Q: What surface of the target does the binder cover?

A: A largely hydrophobic patch of helix, strand and loop on the Cryptic loci regulator 2 N-terminal domain-containing protein from Aureobasidium pullulans. All structures here are modelled, so every effect on binding is a prediction.

Q: Here is the target: MANPGVDRWSIQLPYRYPDFSLQVYDFDLSDPFYHSDGRDLANSDLIRVPDHVFLSHLTECYNLKAKVTIYSDHYTNFIGLPRGYGLYAKARPSGIGIDLIVVGHPTGRPYLTMESFCVHVHYIMLETLDECSCELCTVAKEL

And the starting 68-residue minibinder: MSEREREHEARKRAALERIERLIAQAEGDKRLRILLYIAYLMVLASDESTDAEIQARIDELEERVRRQ

Computed backbone of the complex, before any changes:
């Protein structure tokens, strides 16, 4: 039985799309080649989520939810995170469930959704961060 | 689906149900509930190679729930 909060994150079962004959491409964004802008912002008040969970969420969101288009007949699989970024958990105001936030953006502000972070990851992967239209980059340019 | 995969899926379902019960028992401890939700996410993202690590984590959290 699906938990409503869990279902919204599409995290019920980890899997790849091996049964759909999609071309799977592995990306290790921790490779210096990708030139991440992450700041490795330590935060002792938040609880860090293990990186393999972060990778699973990022991969799923990038391919299924964020609506970033790179190759319509390919599946992008992340096997390494952009340097300086981490996934953290905090309690929801309701006391039921948790919210996941991504910390590391040079503005010092967190991404409140994986979908917003996926836009930034897209530009890291393409090495075009100066063109990034994600929520936090847009705010930074307006200042 | 192979027998190994079915056994792994059964262990995942059992682990998830166990964590849900622990979350309910940790009502007064916000940090412990967050750790339990993270364990839930770890189980969802797990494969066969991480089963022992995940079980050890759940056992540790269960002990904390008992002592709260």
């Amino acid at each position: 039985m699906a938990n409503p909060g869990v279902d919204r994150w599409s995290i019920q079962l980890p899997y790849r799309y091996p049964d759909f004959s999609l071309q799977v491409y592995d990306f290790d964004l921790s490779d210096p080649f990708y030139h991440s802008d992450g700041r490795d912002l330590a935060n002792s008040d938040l609880i860090r989520v293990p990186d393999h969970v972060f990778l699973s969420h990022l991969t799923e969101c990038y391919n299924l939810k964020a609506k970033v288009t790179i190759y319509s007949d390919h599946y992008t699989n992340f096997i390494g995170l952009p340097r300086g970024y981490g996934l953290y958990a905090k309690a929801r105001p309701s006391g039921i469930g948790i919210d996941l936030i991504v910390v590391g953006h040079p503005t010092g502000r967190p991404y409140l959704t994986m979908e917003s972070f996926c836009v930034h990851v897209h530009y890291i992967m393409l090495e075009t961060l100066d063109e990034c239209s994600c929520e936090l980059c847009t705010v930074a340019k307006e200042l | 689906m192979s027998e190994r995969e079915r056994e792994h899926e059964a262990r995942k379902r059992a682990a998830l149900e166990r964590i849900e019960r622990l979350i309910a028992q940790a009502e007064g401890d916000k940090r412990l509930r967050i750790l339990l939700y993270i364990a839930y996410l770890m189980v969802l993202a797990s494969d066969e190679s991480t089963d022992a690590e995940i079980q050890a984590r759940i056992d540790e959290l269960e002990e904390r729930v008992r002592r709260q």

Where do they meet?

A: The binder's second helix lies across target I47, V49, P50, H52 and V53, and the stretch from A89 to L100. Mutations are always in the binder, and each round is compared with the parent, the best design so far.

Q: Round 1 is R31V+I38Y+A45Y. R31 touches target I47, I38 sits against I47, V49, P50 and A89, and A45 meets V53. Is binding predicted to stay intact?

A: No, it is badly impaired, and no reliable complex emerges. Tyrosines may be too bulky here, though no mutation is isolated.

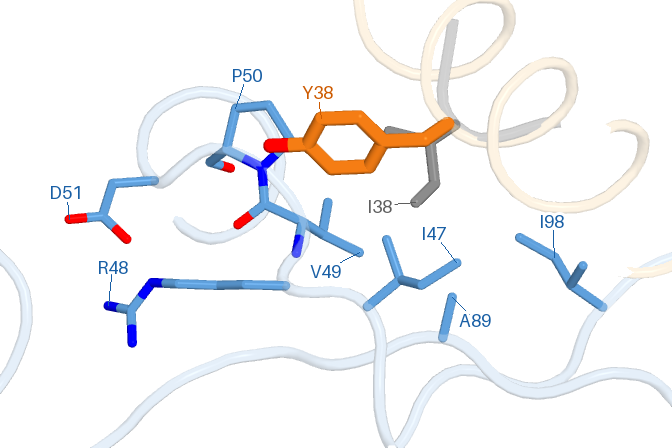
I38Y on the parent's pose near target I47, V49, P50 and A89, with the old side chain gray, the new orange and target residues blue. Here and below, any dashes link polar atoms that lie close in one sampled model; the text counts only contacts that most of the models share.

Q: Round 2 is L35F+Y37M+L44F. L35 and L44 graze target I47 and I11, while Y37 lies against G97 and I98 and hydrogen-bonds to the G97 backbone. Predicted gain, loss or wash?

A: A large loss, with no dependable placement. Methionine lacks tyrosine's ring and hydroxyl, which may matter, as may the added phenylalanines.

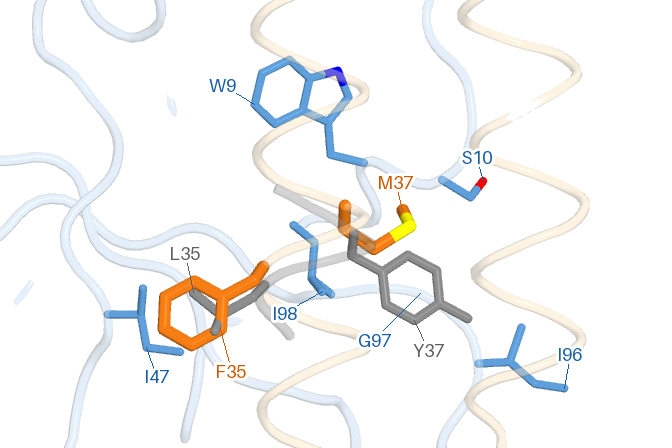
Y37M and L35F near target I47, G97 and I98.

Q: Round 3, Y37T+I38L+A45W, changes the residues over target G97, V49 and V53. Is the binder likely to be stickier?

A: No, likely far less sticky, and its position is uncertain. Threonine may fall short, leucine may fit differently, or tryptophan may crowd the interface.

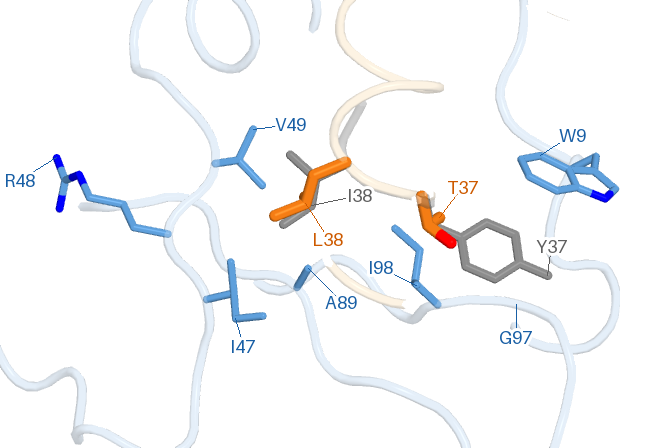
I38L and Y37T near target I47, V49, G97 and I98.

Q: Round 4 is K12R+K30Y+Y40V. K12 brushes target L13 and P14, K30 touches A91, and Y40 touches V6. Does predicted binding hold?

A: Yes, essentially untouched, and the parent stays. R12 and Y30 find no lasting partner, V40 still meets target V6, and binder L41 picks up V53. The original side chains seem dispensable.

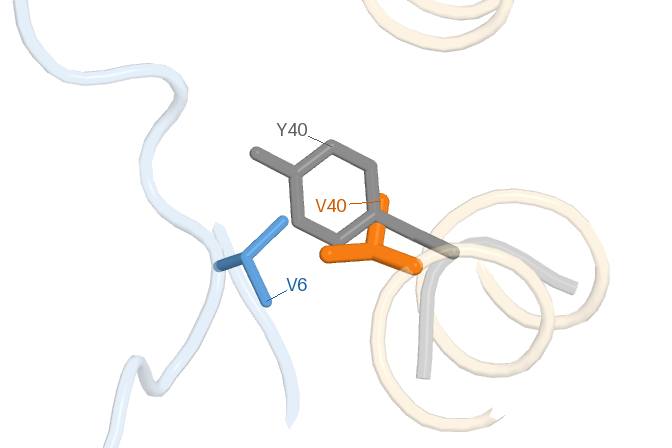
Y40V beside target V6.

Q: Round 5 is I34S alone. I34 nestles among target I47, A91 and I98. Which way does the prediction go?

A: A loss. Serine only skims those residues, and a small polar side chain probably leaves this greasy hollow underfilled.

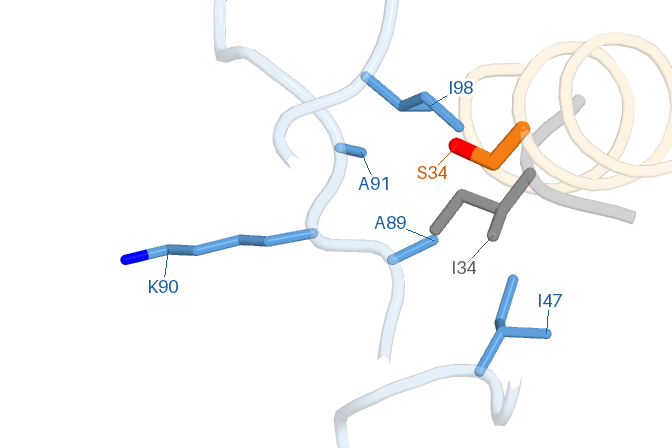
I34S among target I47, A91 and I98.

Q: Round 6, Y40S, replaces the ring against target V6. Likely stickier?

A: Yes, likely stickier, and this becomes the parent. S40 has no stable target contact, while binder L41 gains V53. That also appears in round 4 without a benefit, so the contacts don't fully explain the gain.

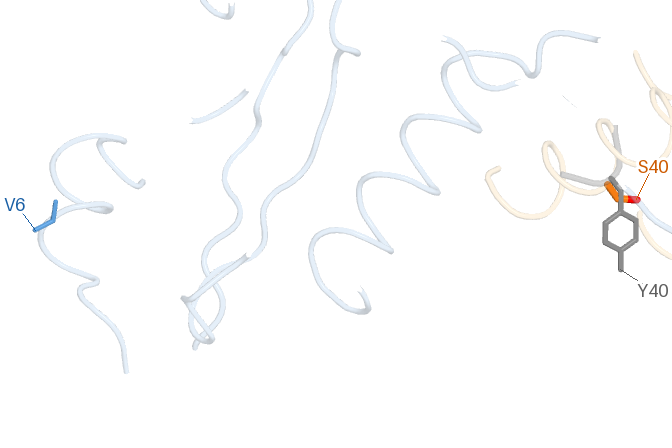
Y40S near target V6.

Q: Round 7 is I34L+Y37E+I38M, whose original residues together cover target I47, V49 and I98. Does binding survive in the model?

A: No, it suffers severely, with no credible docking. A charge against hydrophobic I98 could be costly, as could reshaping both isoleucines.

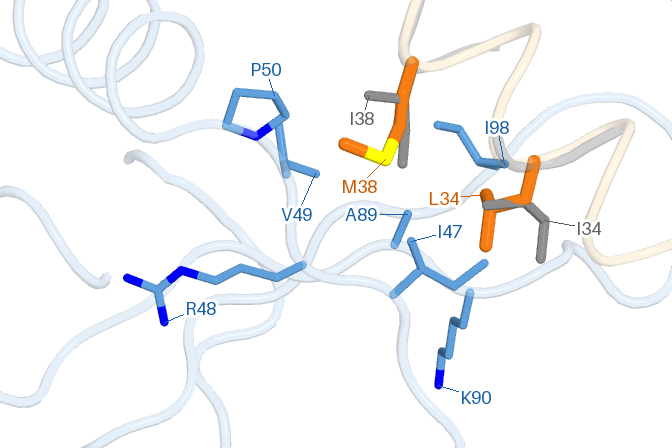
I38M and I34L on the parent's pose near target I47, V49 and I98.

Q: Round 8 is M1P+I34V+A45V. Binder M1 has no regular partner, I34 touches target I47, A91 and I98, and A45 touches V53. Computed gain, loss or wash?

A: A gain, and all three carry forward. P1 stays free, V34 keeps the isoleucine's partners, and V45 adds target S56. Binder L41 loses V53 and M42 loses H52. Valine may fill the space at 45 better, but the credit can't be divided.

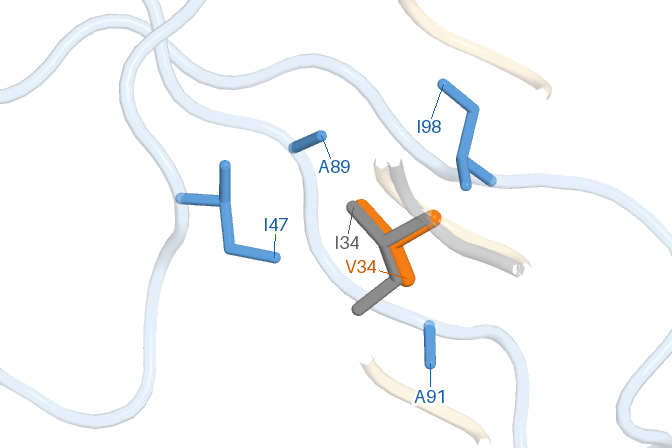
I34V among target I47, A89, A91 and I98, with the old binder laid onto the new pose.

Q: Round 9 is P1M+L35K+L41W. P1 is free, L35 now rests on target I47, and L41 on L100. Should the binder grip better?

A: No, the expected grip is much weaker, with no trustworthy arrangement. Lysine brings charge to an oily contact, and tryptophan may not fit.

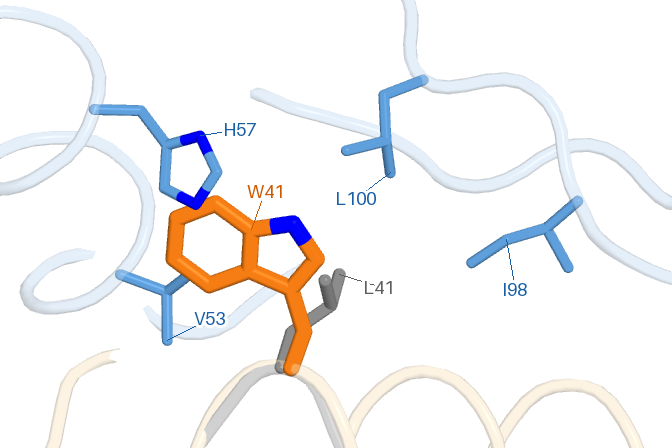
L41W on the parent's pose near target V53, H57 and L100.

Q: Round 10 changes only that leucine against target L100, as L41V. Is modelled binding preserved?

A: No, it is heavily impaired, and the binder has no convincing position. Valine is shorter and less favorable in helices, so leucine's reach and shape probably matter.

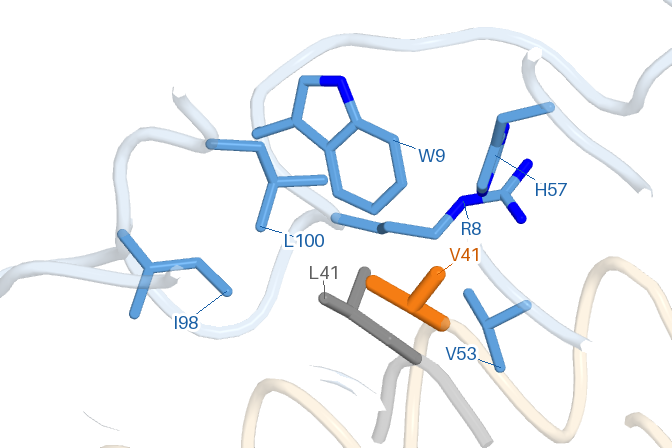
L41V near target V53, I98 and L100.

Q: Round 11 is A24P+Y37Q+I38L. A24, in the first helix, is off the interface, while Y37 and I38 cover target G97 and V49. What is the forecast?

A: A large loss, without a reliable complex. Proline could break the helix, and both interface changes could disturb the fit.

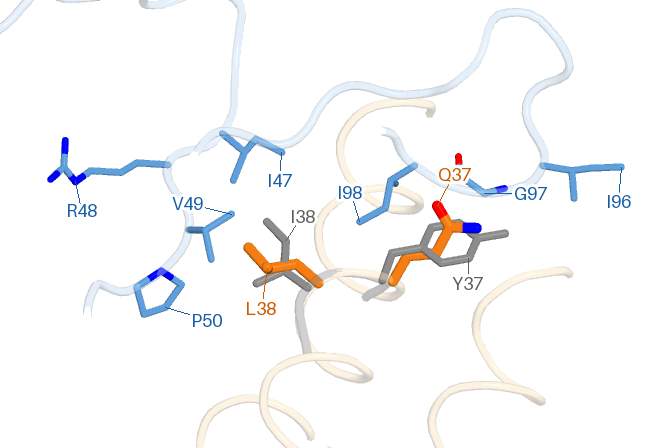
I38L and Y37Q near target I47, V49, G97 and I98.

Q: Round 12 is E7A, at a first-helix position with no consistent target contact. Likely stickier?

A: No, likely unchanged, so the parent stays. The binder shifts position, but A7 also stays off the target, suggesting this charge matters little.

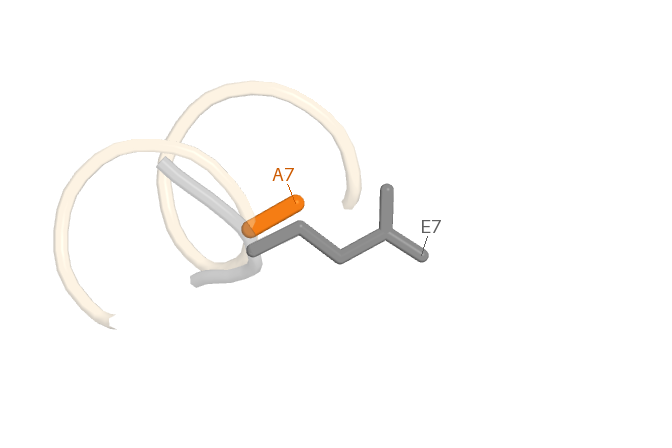
E7A, with no target residue close enough to draw.

Q: Round 13 is E9K+K12H+E20Q, all in the first helix. Only E20 holds a target contact, with M1. Is predicted binding intact?

A: No, it is impaired. None of the new residues engages the target. Losing the M1 contact or changing the helix's charges might be responsible.

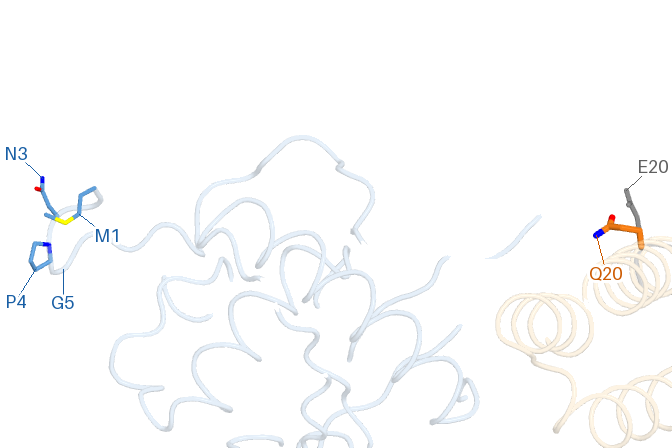
E20Q near target M1, N3 and P4.

Q: Round 14 is K30T+S46A+I54T, in the second helix, the following loop and the third helix. None has a lasting target contact in the parent. Predicted gain, loss or wash?

A: A gain, making this the parent. T30 grazes target A91, while A46 and T54 stay clear. Binder T50 now meets target H52, so the loop may settle differently, though no single mutation can be credited.

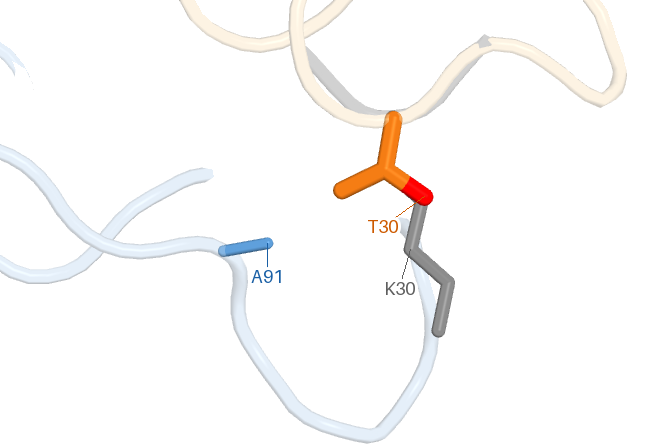
K30T beside target A91.

Q: Round 15 is R33M. R33 hydrogen-bonds to the backbone of target G95. Is tighter binding expected?

A: No, far weaker, and no clear docking remains. Methionine's side chain cannot donate a hydrogen bond, which suggests arginine anchors the binder to this loop.

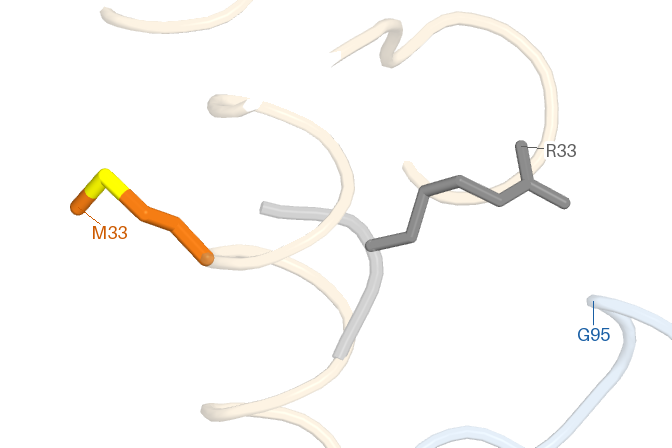
R33M on the parent's pose beside target G95.

Q: Round 16 is P1M+H8L+L16H, none with a persistent target partner. Does computed binding hold up?

A: Yes, essentially untouched, and the parent stays. The replacements also remain off the interface, which probably explains it.

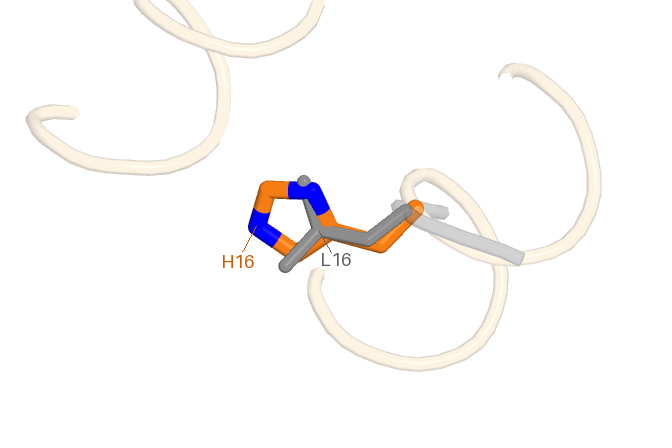
L16H, with no target residue near enough to draw.

Q: Round 17 is V34F+I38Q+M42L. V34 touches target I47, A89, A91 and I98, I38 covers I47, V49, P50 and A89, and M42 meets P50 and V53. Which way does the model lean?

A: Toward a large loss, with no dependable placement. Phenylalanine may overfill the hollow, and glutamine puts a polar group on a hydrophobic surface.

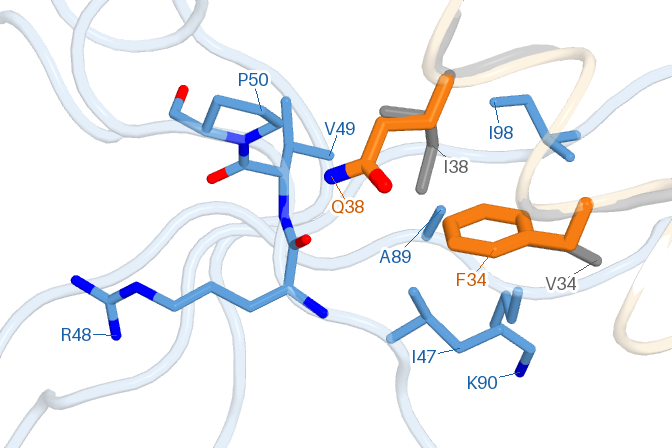
V34F and I38Q on the parent's pose near target I47, V49, A89 and I98.

Q: Round 18 is R33Y+V34I+E53L. R33 bonds to target G95, V34 fills the hollow by I98, and binder E53 brushes target H52. Likely stickier?

A: No, likely far less sticky, with no credible complex. Earlier parents accommodate I34, so losing arginine is the leading suspect, as round 15 suggests.

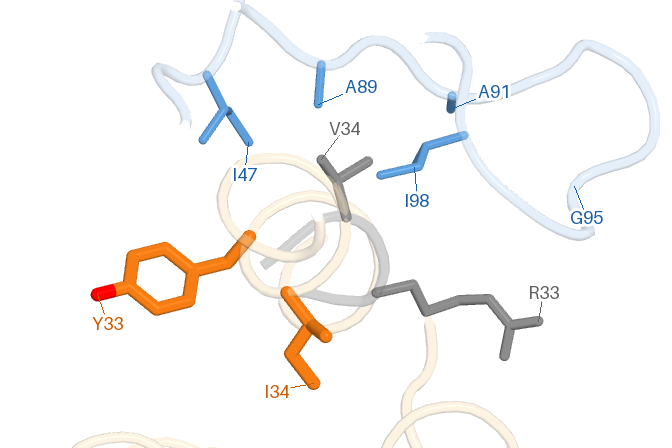
V34I and R33Y on the parent's pose near target I47, G95 and I98.

Q: Which design is best overall?

A: The one from round 14, carrying M1P+K30T+I34V+Y40S+A45V+S46A+I54T. Its predicted binding is far better than the start's, and its interface is modelled with confidence.

Its sequence is: PSEREREHEARKRAALERIERLIAQAEGDTRLRVLLYIASLMVLVADESTDAETQARIDELEERVRRQ

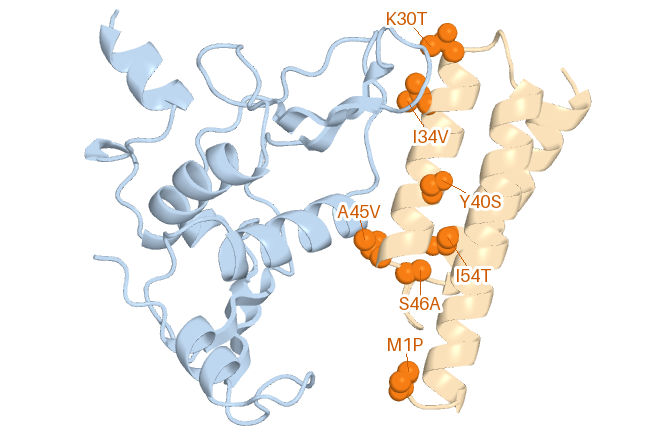
The final complex, with the target pale blue, the binder pale orange and side chains that differ from the start as orange spheres.

Q: What does this target want from a binder?

A: The predictions favor a helix with a closely fitted hydrophobic face. Single mutations give the firmest evidence: arginine at binder position 33 for the target G95 backbone, leucine at 41 for L100, and a nonpolar residue at 34, where valine or isoleucine fits between I47 and I98. At 40, serine is favored over tyrosine.

Binder Y37 against target G97 and I98, and I38 against I47, V49, P50 and A89, look worth keeping, though they only ever change alongside other residues. Binder R31 and L35 on target I47, M42 on P50 and V53, V45 on V53 and S56, and T50 on H52 complete the interface.

The predictions argue against removing R33, shortening L41 or putting serine at 34. More tentatively, they disfavor large aromatics at 34, 38, 41 and 45, and new polar or charged groups within the hydrophobic face.